Scientist: The target is a nucleotidyltransferase domain-containing protein: MLEPAREYRIRLEQKLGSRLIEVRVFGSRARGDARPDSDLDLFVLVDRADRATRNLATDVATDLNLERGFDPYLAPLVMDRVEFDDLRRRERRLVRDIVNEGIPV

The starting design is a 76-residue minibinder: SERERLLEELIRRLEKNETFSDAFDEFVDALADVIDEDAFDDLLDRFYDQLDVRQISRIRVIFNALIKASEEDEDD

Predicted structure:
């Protein structure tokens, strides 16, 4: 379950270095109620979520998805701190799931 | 082709995991014809307010996968 998430974090950290702040698994796989076809939801916190950074984070996930046949489907949600603070106001339940249930990798 | 097979599989996974709306269905239909990042960004701009952040994230992964698969099909 967590192996694809750890590989994702390792590869992304190699590209971003200290710009990568945190990767957490959240959603059903973090809660332990995932089905076999459930996505692997990844929260990815970076220092600045510009276009190039988002593209890198997506490319790493795409490479892993293609290598593993989308089993599981890796779905990175990429944000910086400003965007995460804004999300906290708009999607309080989603943010609580990430903070309270998320598993750092 | 490999692109068509991959697209069908990814749409099926989206259908299992997402609540669909008329806007989402229209977006997915349009995505099949998108061939570069500029066209993808234009499509996202049209639907930005109708999709949530998780749907956008998943769609970006699908688009990148389709582009990479298409590039591999061109190689001998």
């Amino acid at each position: 379950m967590l192996e694809p998430a750890r590989e994702y974090r390792i590869r992304l950290e190699q590209k971003l270095g200290s710009r990568l702040i945190e990767v957490r698994v959240f959603g059903s796989r973090a809660r332990g109620d995932a089905r076999p076809d459930s996505d692997l939801d990844l929260f990815v916190l970076v220092d600045r979520a510009d276009r190039a950074t988002r593209n890198l984070a997506t490319d790493v996930a795409t490479d892993l998805n293609l290598e593993r046949g989308f089993d599981p489907y890796l779905a990175p949600l990429v944000m910086d701190r400003v965007e995460f603070d804004d999300l906290r106001r708009r999607e309080r339940r989603l943010v609580r799931d990430i903070v309270n249930e998320g598993i750092p990798v | 082709s490999e692109r068509e097979r991959l697209l069908e599989e990814l749409i099926r996974r989206l259908e299992k995991n997402e609540t669909f709306s008329d806007a989402f269905d229209e977006f997915v239909d349009a995505l099949a014809d998108v061939i570069d990042e500029d066209a993808f960004d234009d499509l996202l701009d049209r639907f930005y307010d109708q999709l949530d952040v998780r749907q956008i994230s998943r769609i970006r992964v699908i688009f990148n996968a389709l582009i990479k698969a298409s590039e591999e099909d061109e190689d001998d």

Where does it sit?

Colleague: Every structure and binding effect here is computed rather than measured. Binder helix 4 lies across target T58, T62, Y73 and P76. Its R54 and R58 form salt bridges in the target's acidic D39 and D41 patch, and its K68 pairs with target D63. Binder helix 1 covers the target loop carrying F70 and Y73.

Scientist: Taking that as the parent, with residues belonging to the binder unless marked as target, what does V61F/I62Y do?

Colleague: It ranks far worse. In the parent, both helix 4 residues rest against target Y73, and V61 also meets target P76. The variant has no reliable pose. Two aromatic rings may be too bulky here, though their effects can't be separated.

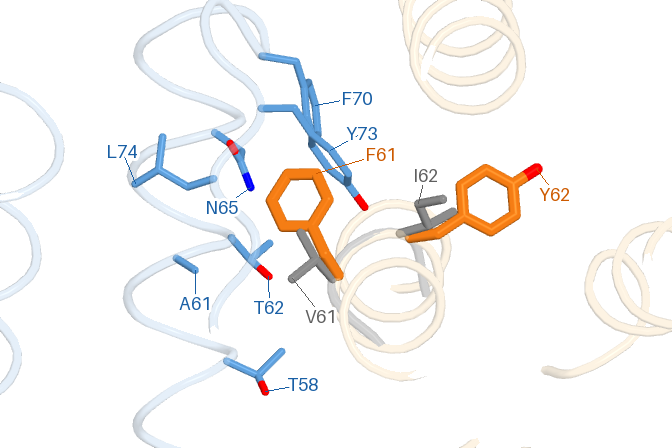
V61F/I62Y laid onto the parent's pose near target T58, F70 and Y73, with old side chains gray, new ones orange and target residues blue. Here and below, any dashes link polar atoms that lie close in one sampled model; the text counts only contacts that most of the models share.

Scientist: What about E9Q/D38L?

Colleague: The ranking is essentially unchanged, so the parent stays. Q9 in helix 1 gains packing on target F70, while position 38 only grazes target R51 either way. Neighboring E37 loses its salt bridge to that arginine, perhaps offsetting the gain.

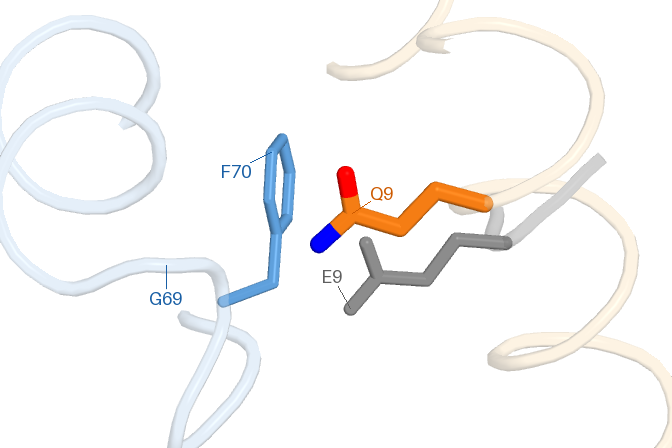
E9Q beside target G69 and F70.

Scientist: And I59L/V61I, in helix 4?

Colleague: That is predicted to improve binding and becomes the parent. Isoleucine, one carbon larger than valine, keeps target Y73 and P76 and also reaches target T58 and A61. Position 59 has no stable contact before or after, so better filling at 61 is the likelier cause, though it isn't isolated. Elsewhere, L14 gains target Y73 and L6 loses target F70.

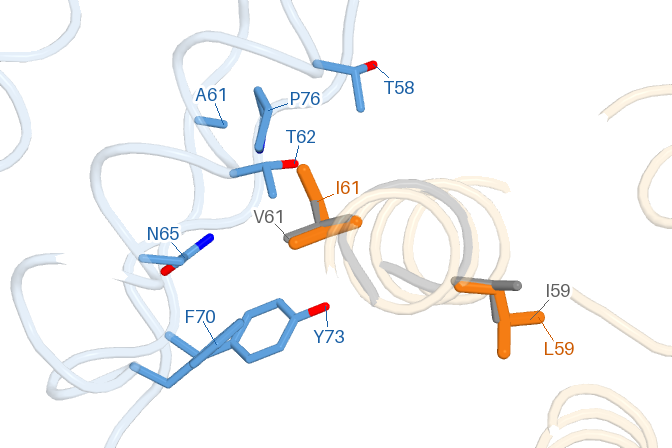
I59L/V61I with target T58, A61, Y73 and P76.

Scientist: How does D41V/K68Y fare?

Colleague: It is far inferior by the score. The parent's D41 pairs with target R51, and its K68 with target D59 and D63. Both replacements are uncharged, and no convincing pose emerges, plausibly because those salt bridges can't form.

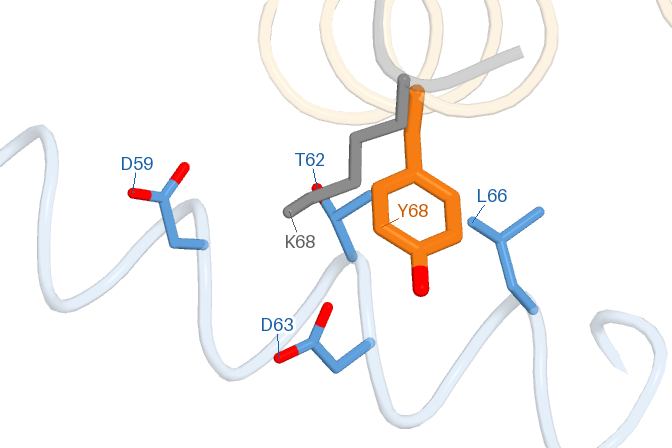
K68Y near target D59, T62, D63 and L66.

Scientist: What happens with L6M/R13K, in helix 1?

Colleague: The pair ranks better and is carried forward. M6 brushes target L66, where leucine had no lasting contact. K13 keeps arginine's hydrogen bond to the target G69 backbone and its packing on target F70, and adds target Y73. Lysine's flexible carbon chain may suit those rings, but either substitution could contribute.

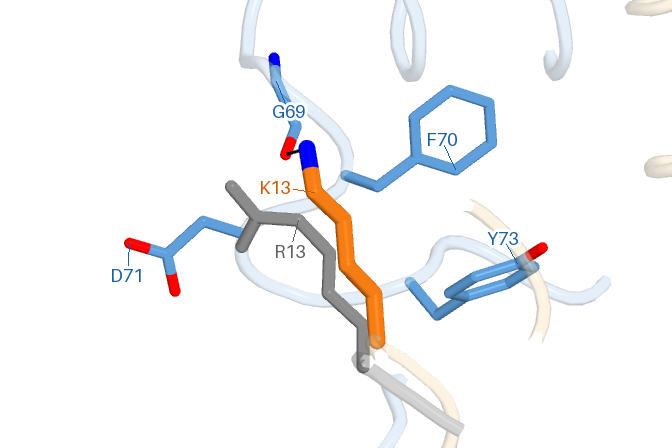
R13K alongside target G69, F70 and Y73.

Scientist: And A23P/L31A?

Colleague: It is computed to be unfavorable. Neither helix 2 position holds the target, before or after. Proline can disrupt a helix and alanine may leave a cavity, so I suspect an effect on the fold. K13 loses its hydrogen bond to target G69, and new salt bridges to target R51 don't rescue the variant.

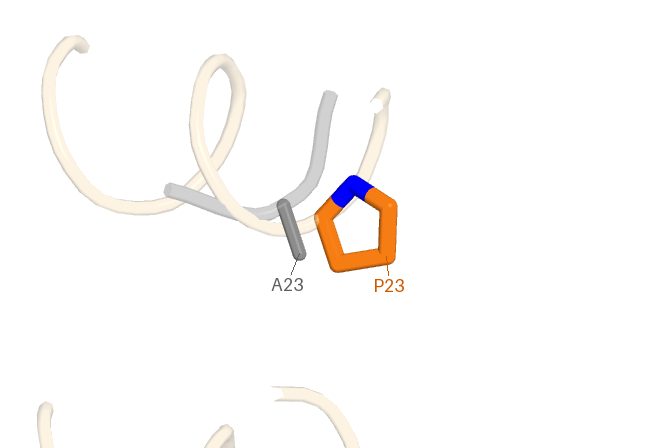
A23P, with the parent laid onto the variant's pose and no target residue close enough to draw.

Scientist: What does L14F/A65N give?

Colleague: It is predicted to impair binding greatly. In the parent, L14 lies against target Y73, and A65 in helix 4 skims target T62 and F70. The variant can't be placed confidently. Both side chains grow, so crowding is plausible.

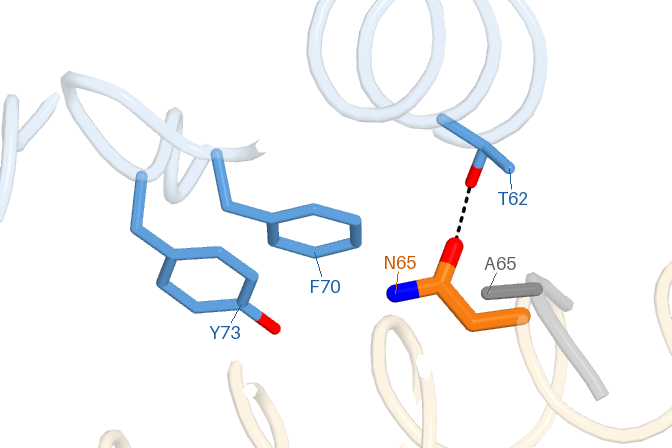
A65N near target T62, F70 and Y73.

Scientist: How about N17S/A30K/D36S/N64S?

Colleague: It ranks level with the parent and isn't kept. Loop residue 17 trades a glancing contact with target R35 for a hydrogen bond to target D39. S64 retains target T62 but gives up asparagine's contacts with target T58 and D59. Positions 30 and 36 stay off the interface, and the gains and losses may cancel.

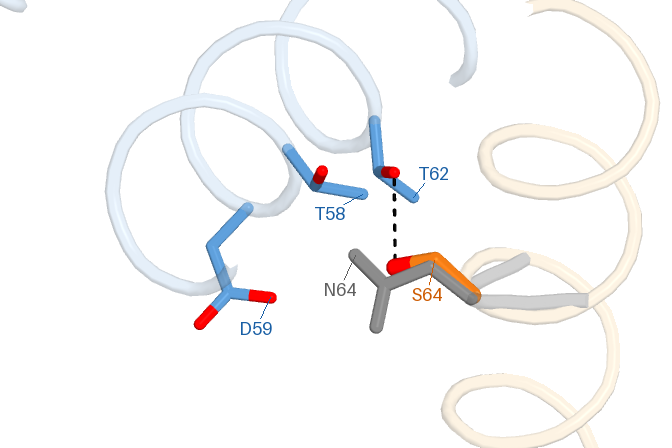
N64S with target T58, D59 and T62.

Scientist: And R54P/K68I?

Colleague: That ranks far worse. It removes salt bridges at both ends of the helix 4 binding face, from R54 to target D41 and from K68 to target D63, and leaves no dependable pose. Proline may also distort the helix, so charge needn't be the whole explanation.

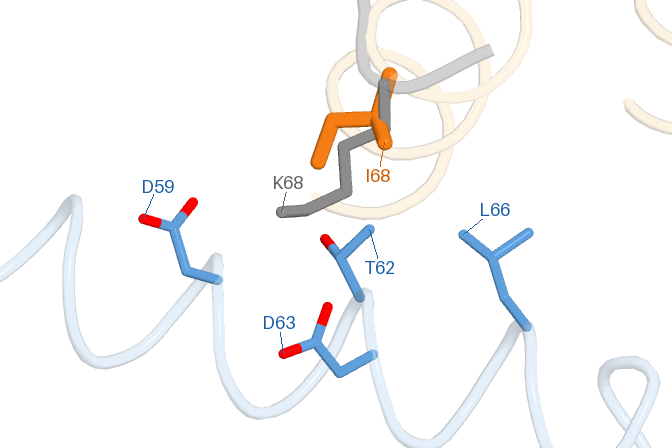
K68I beside target D59, T62, D63 and L66.

Scientist: What about L14F/E37Q?

Colleague: It is inferior by the score. F14 loses leucine's packing on target Y73. In helix 3, E37 lay against target R51 and hydrogen-bonded to target N55, whereas Q37 only grazes the latter. Both variants containing F14 fall behind, suggesting leucine fits better, although each has a second substitution.

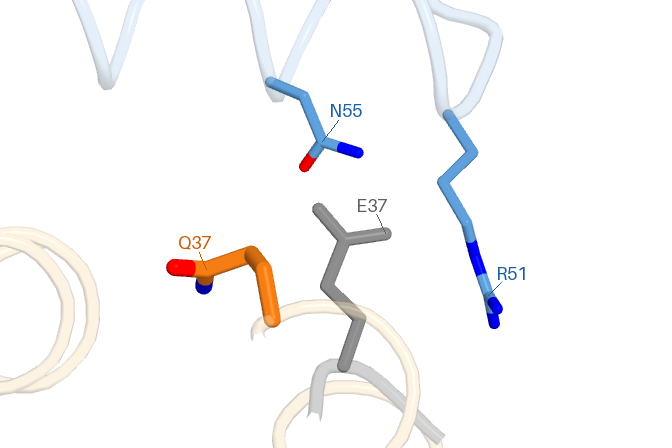
E37Q near target R51 and N55.

Scientist: How does E9L/I62A compare?

Colleague: It is far superior by the score and becomes the parent. L9 lightly touches target G69 and F70, where glutamate made no stable contact. I62 pressed its side chain against target Y73, while A62 hydrogen-bonds to that tyrosine through its backbone. A small side chain may let the ring approach the helix. M6 also settles against target L66, and K13's hydrogen bond moves to the target F70 backbone, so the benefit may be shared.

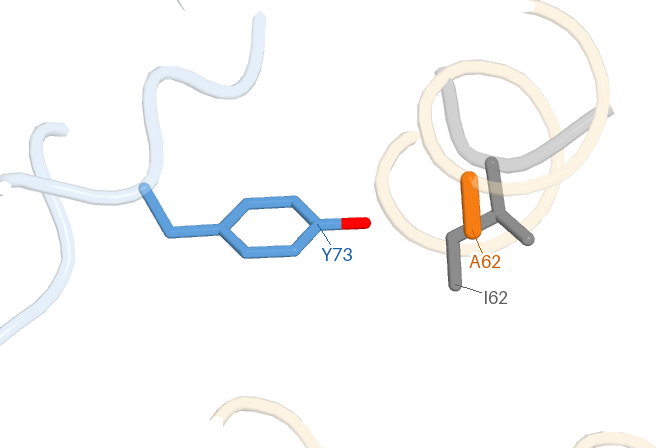
I62A next to target Y73.

Scientist: And N17S/E37Q/R60T/N64S?

Colleague: This set is computed to be favorable and is carried forward. S17 keeps the hydrogen bond to target D39 that N17 makes in this parent, and S64 adds one to target T62. T60 loosens the contact with target T58, and Q37 loses a faint one with target R51. Elsewhere, E18 bonds to target S28 and R54 meets target F26. Both serines appeared in a neutral variant earlier, so their value may depend on context.

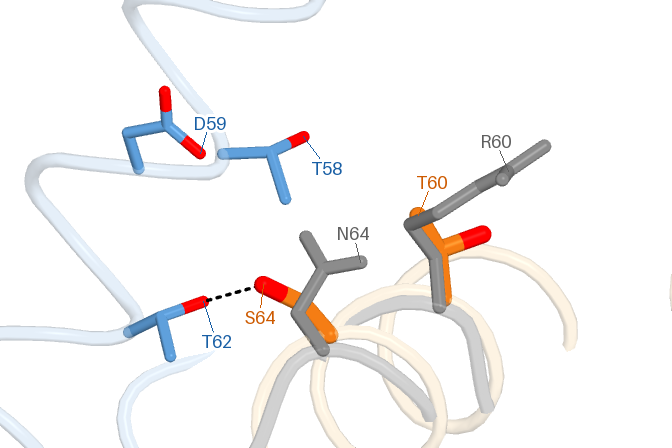
R60T/N64S with target T58, D59 and T62.

Scientist: What does M6W/A62D do?

Colleague: It ranks far worse. W6 covers target L66 and F70 as methionine did. D62 still hydrogen-bonds to target Y73, but replaces the backbone bond and brings a charge beside the ring, which may be costly to bury. L10 and K13 both lose target F70, and either substitution could be responsible.

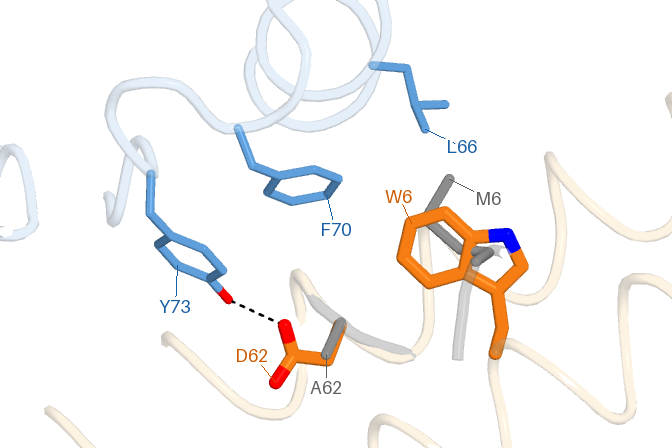
M6W/A62D among target L66, F70 and Y73.

Scientist: And K16E/I61H?

Colleague: That is computed to be strongly unfavorable. K16 in helix 1 grazed target R35 and D37, while E16 puts a negative charge near that aspartate. H61 bonds to the target P76 backbone but loses isoleucine's packing on target F70 and Y73. Repulsion and poorer hydrophobic contact probably both matter.

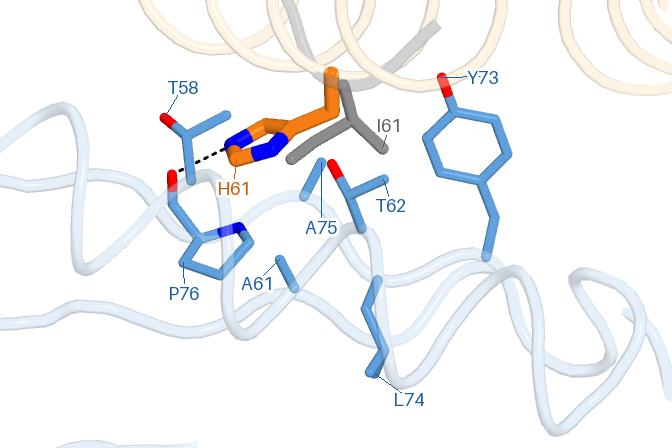
I61H near target T58, Y73, A75 and P76.

Scientist: How about L9M/K16L/R58D/I61W?

Colleague: It is far inferior by the score, with no credible pose. L9 and K16 made only light contacts, but R58 paired with target D39 and D41 and lay against target Y73 and A75. Aspartate there would face like charges, and tryptophan may overfill the space I61 occupied.

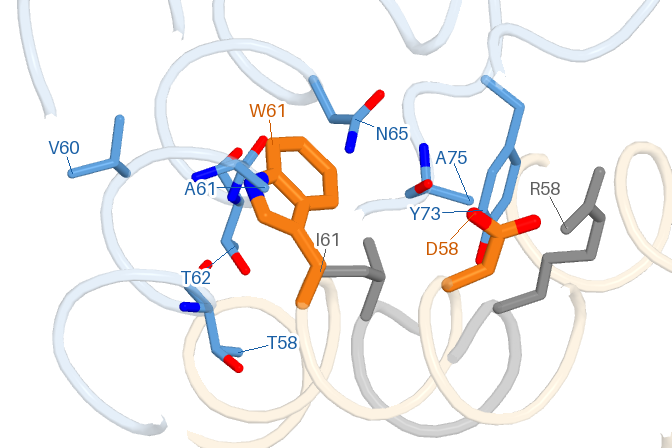
R58D/I61W laid onto the parent's pose near target T58, T62, Y73 and A75.

Scientist: What comes of R5E/V53L?

Colleague: It is computed to be neutral, and the parent stays. Position 5 has no stable target contact either way. In helix 4, L53 keeps target L87 but loses valine's contact with target L77, suggesting some tolerance at this edge.

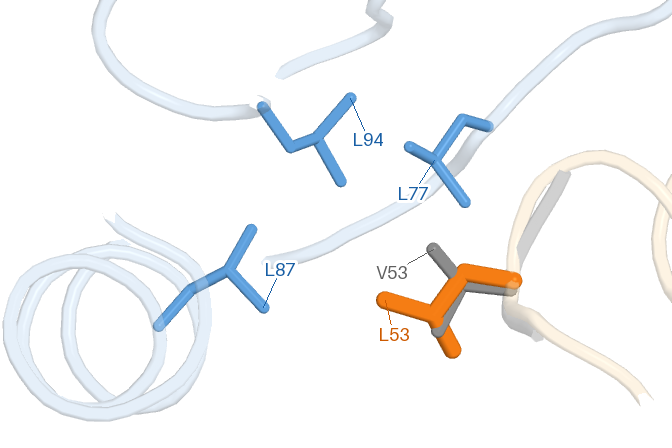
V53L with target L77, L87 and L94.

Scientist: And E2M/V34A?

Colleague: It ranks about the same and isn't adopted. Neither position 2 in helix 1 nor loop position 34 engages the target, before or after, which fits the lack of effect.

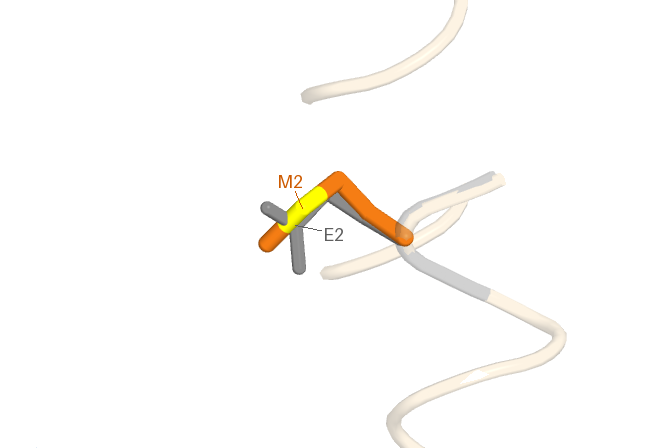
E2M, with no target residue near enough to draw.

Scientist: What about L14R/A62L?

Colleague: The pair is predicted to impair binding severely. R14 loses leucine's contact with target Y73, and L62 merely brushes that ring, without alanine's backbone hydrogen bond. K13 loses the ring too. Charge at 14 and bulk at 62 may together disrupt the tyrosine's seat.

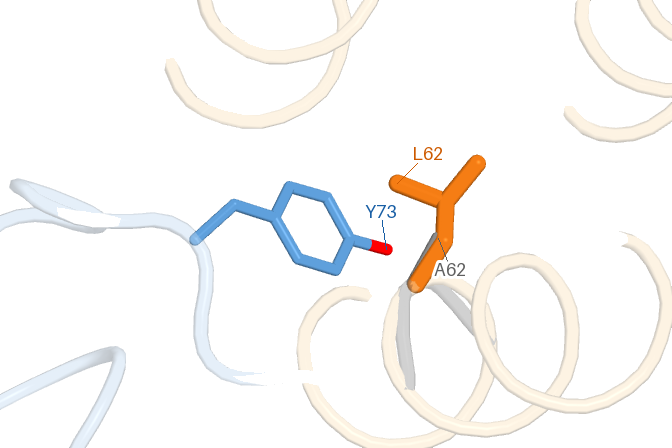
A62L beside target Y73.

Scientist: And L14N/A62M?

Colleague: It ranks worse. Both new side chains only skim target Y73, so the packing from 14 and the backbone bond from 62 are gone, as is K13's contact with the ring. That again suggests a preference for leucine at 14 and a small residue at 62, without separating them.

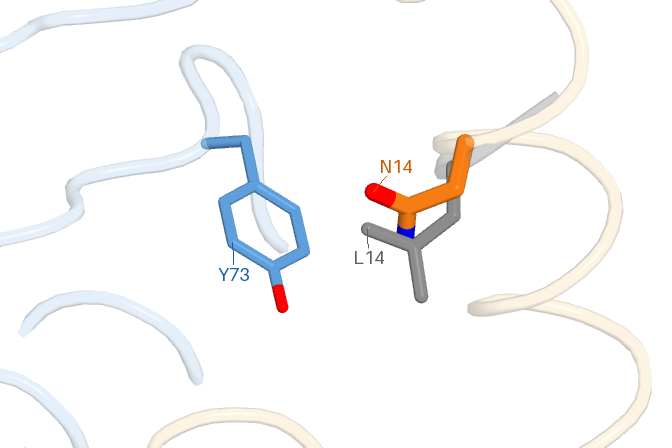
L14N next to target Y73.

Scientist: Which design is best overall?

Colleague: The one combining I59L/V61I, L6M/R13K, E9L/I62A and N17S/E37Q/R60T/N64S. It ranks far better than the start, and its interface is confidently predicted.

Its sequence is: SERERMLELLIRKLEKSETFSDAFDEFVDALADVIDQDAFDDLLDRFYDQLDVRQISRLTIAFSALIKASEEDEDD

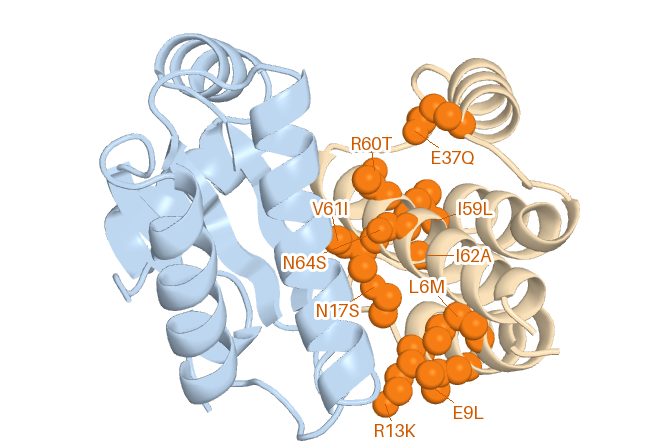
The whole final complex, with the target pale blue, the binder pale orange and side chains that differ from the start as orange spheres.

Scientist: So what does this target want from a binder?

Colleague: The predictions favor a close, mostly aliphatic fit around target F70 and Y73. Helix 1 supplies M6, L10 and L14, plus K13, which also bonds to the target backbone. Helix 4 supplies a medium, branched hydrophobe at 61 and small alanines at 62 and 65, with V53 against target L77 and L87.

Around that core, they favor positive charges facing the target's acids: R54 and R58 at the target D39 and D41 patch, and K68 at target D63. Serines at 17, 57 and 64 provide hydrogen bonds to target D39, the target P76 backbone and target T62, respectively.

Because substitutions come in groups, each preference is an inference. Still, the predictions argue against rings at 61, bulk or charge at 62, replacing leucine at 14, an acid at 16, proline within helices, and removing the positive charges at 54, 58 and 68.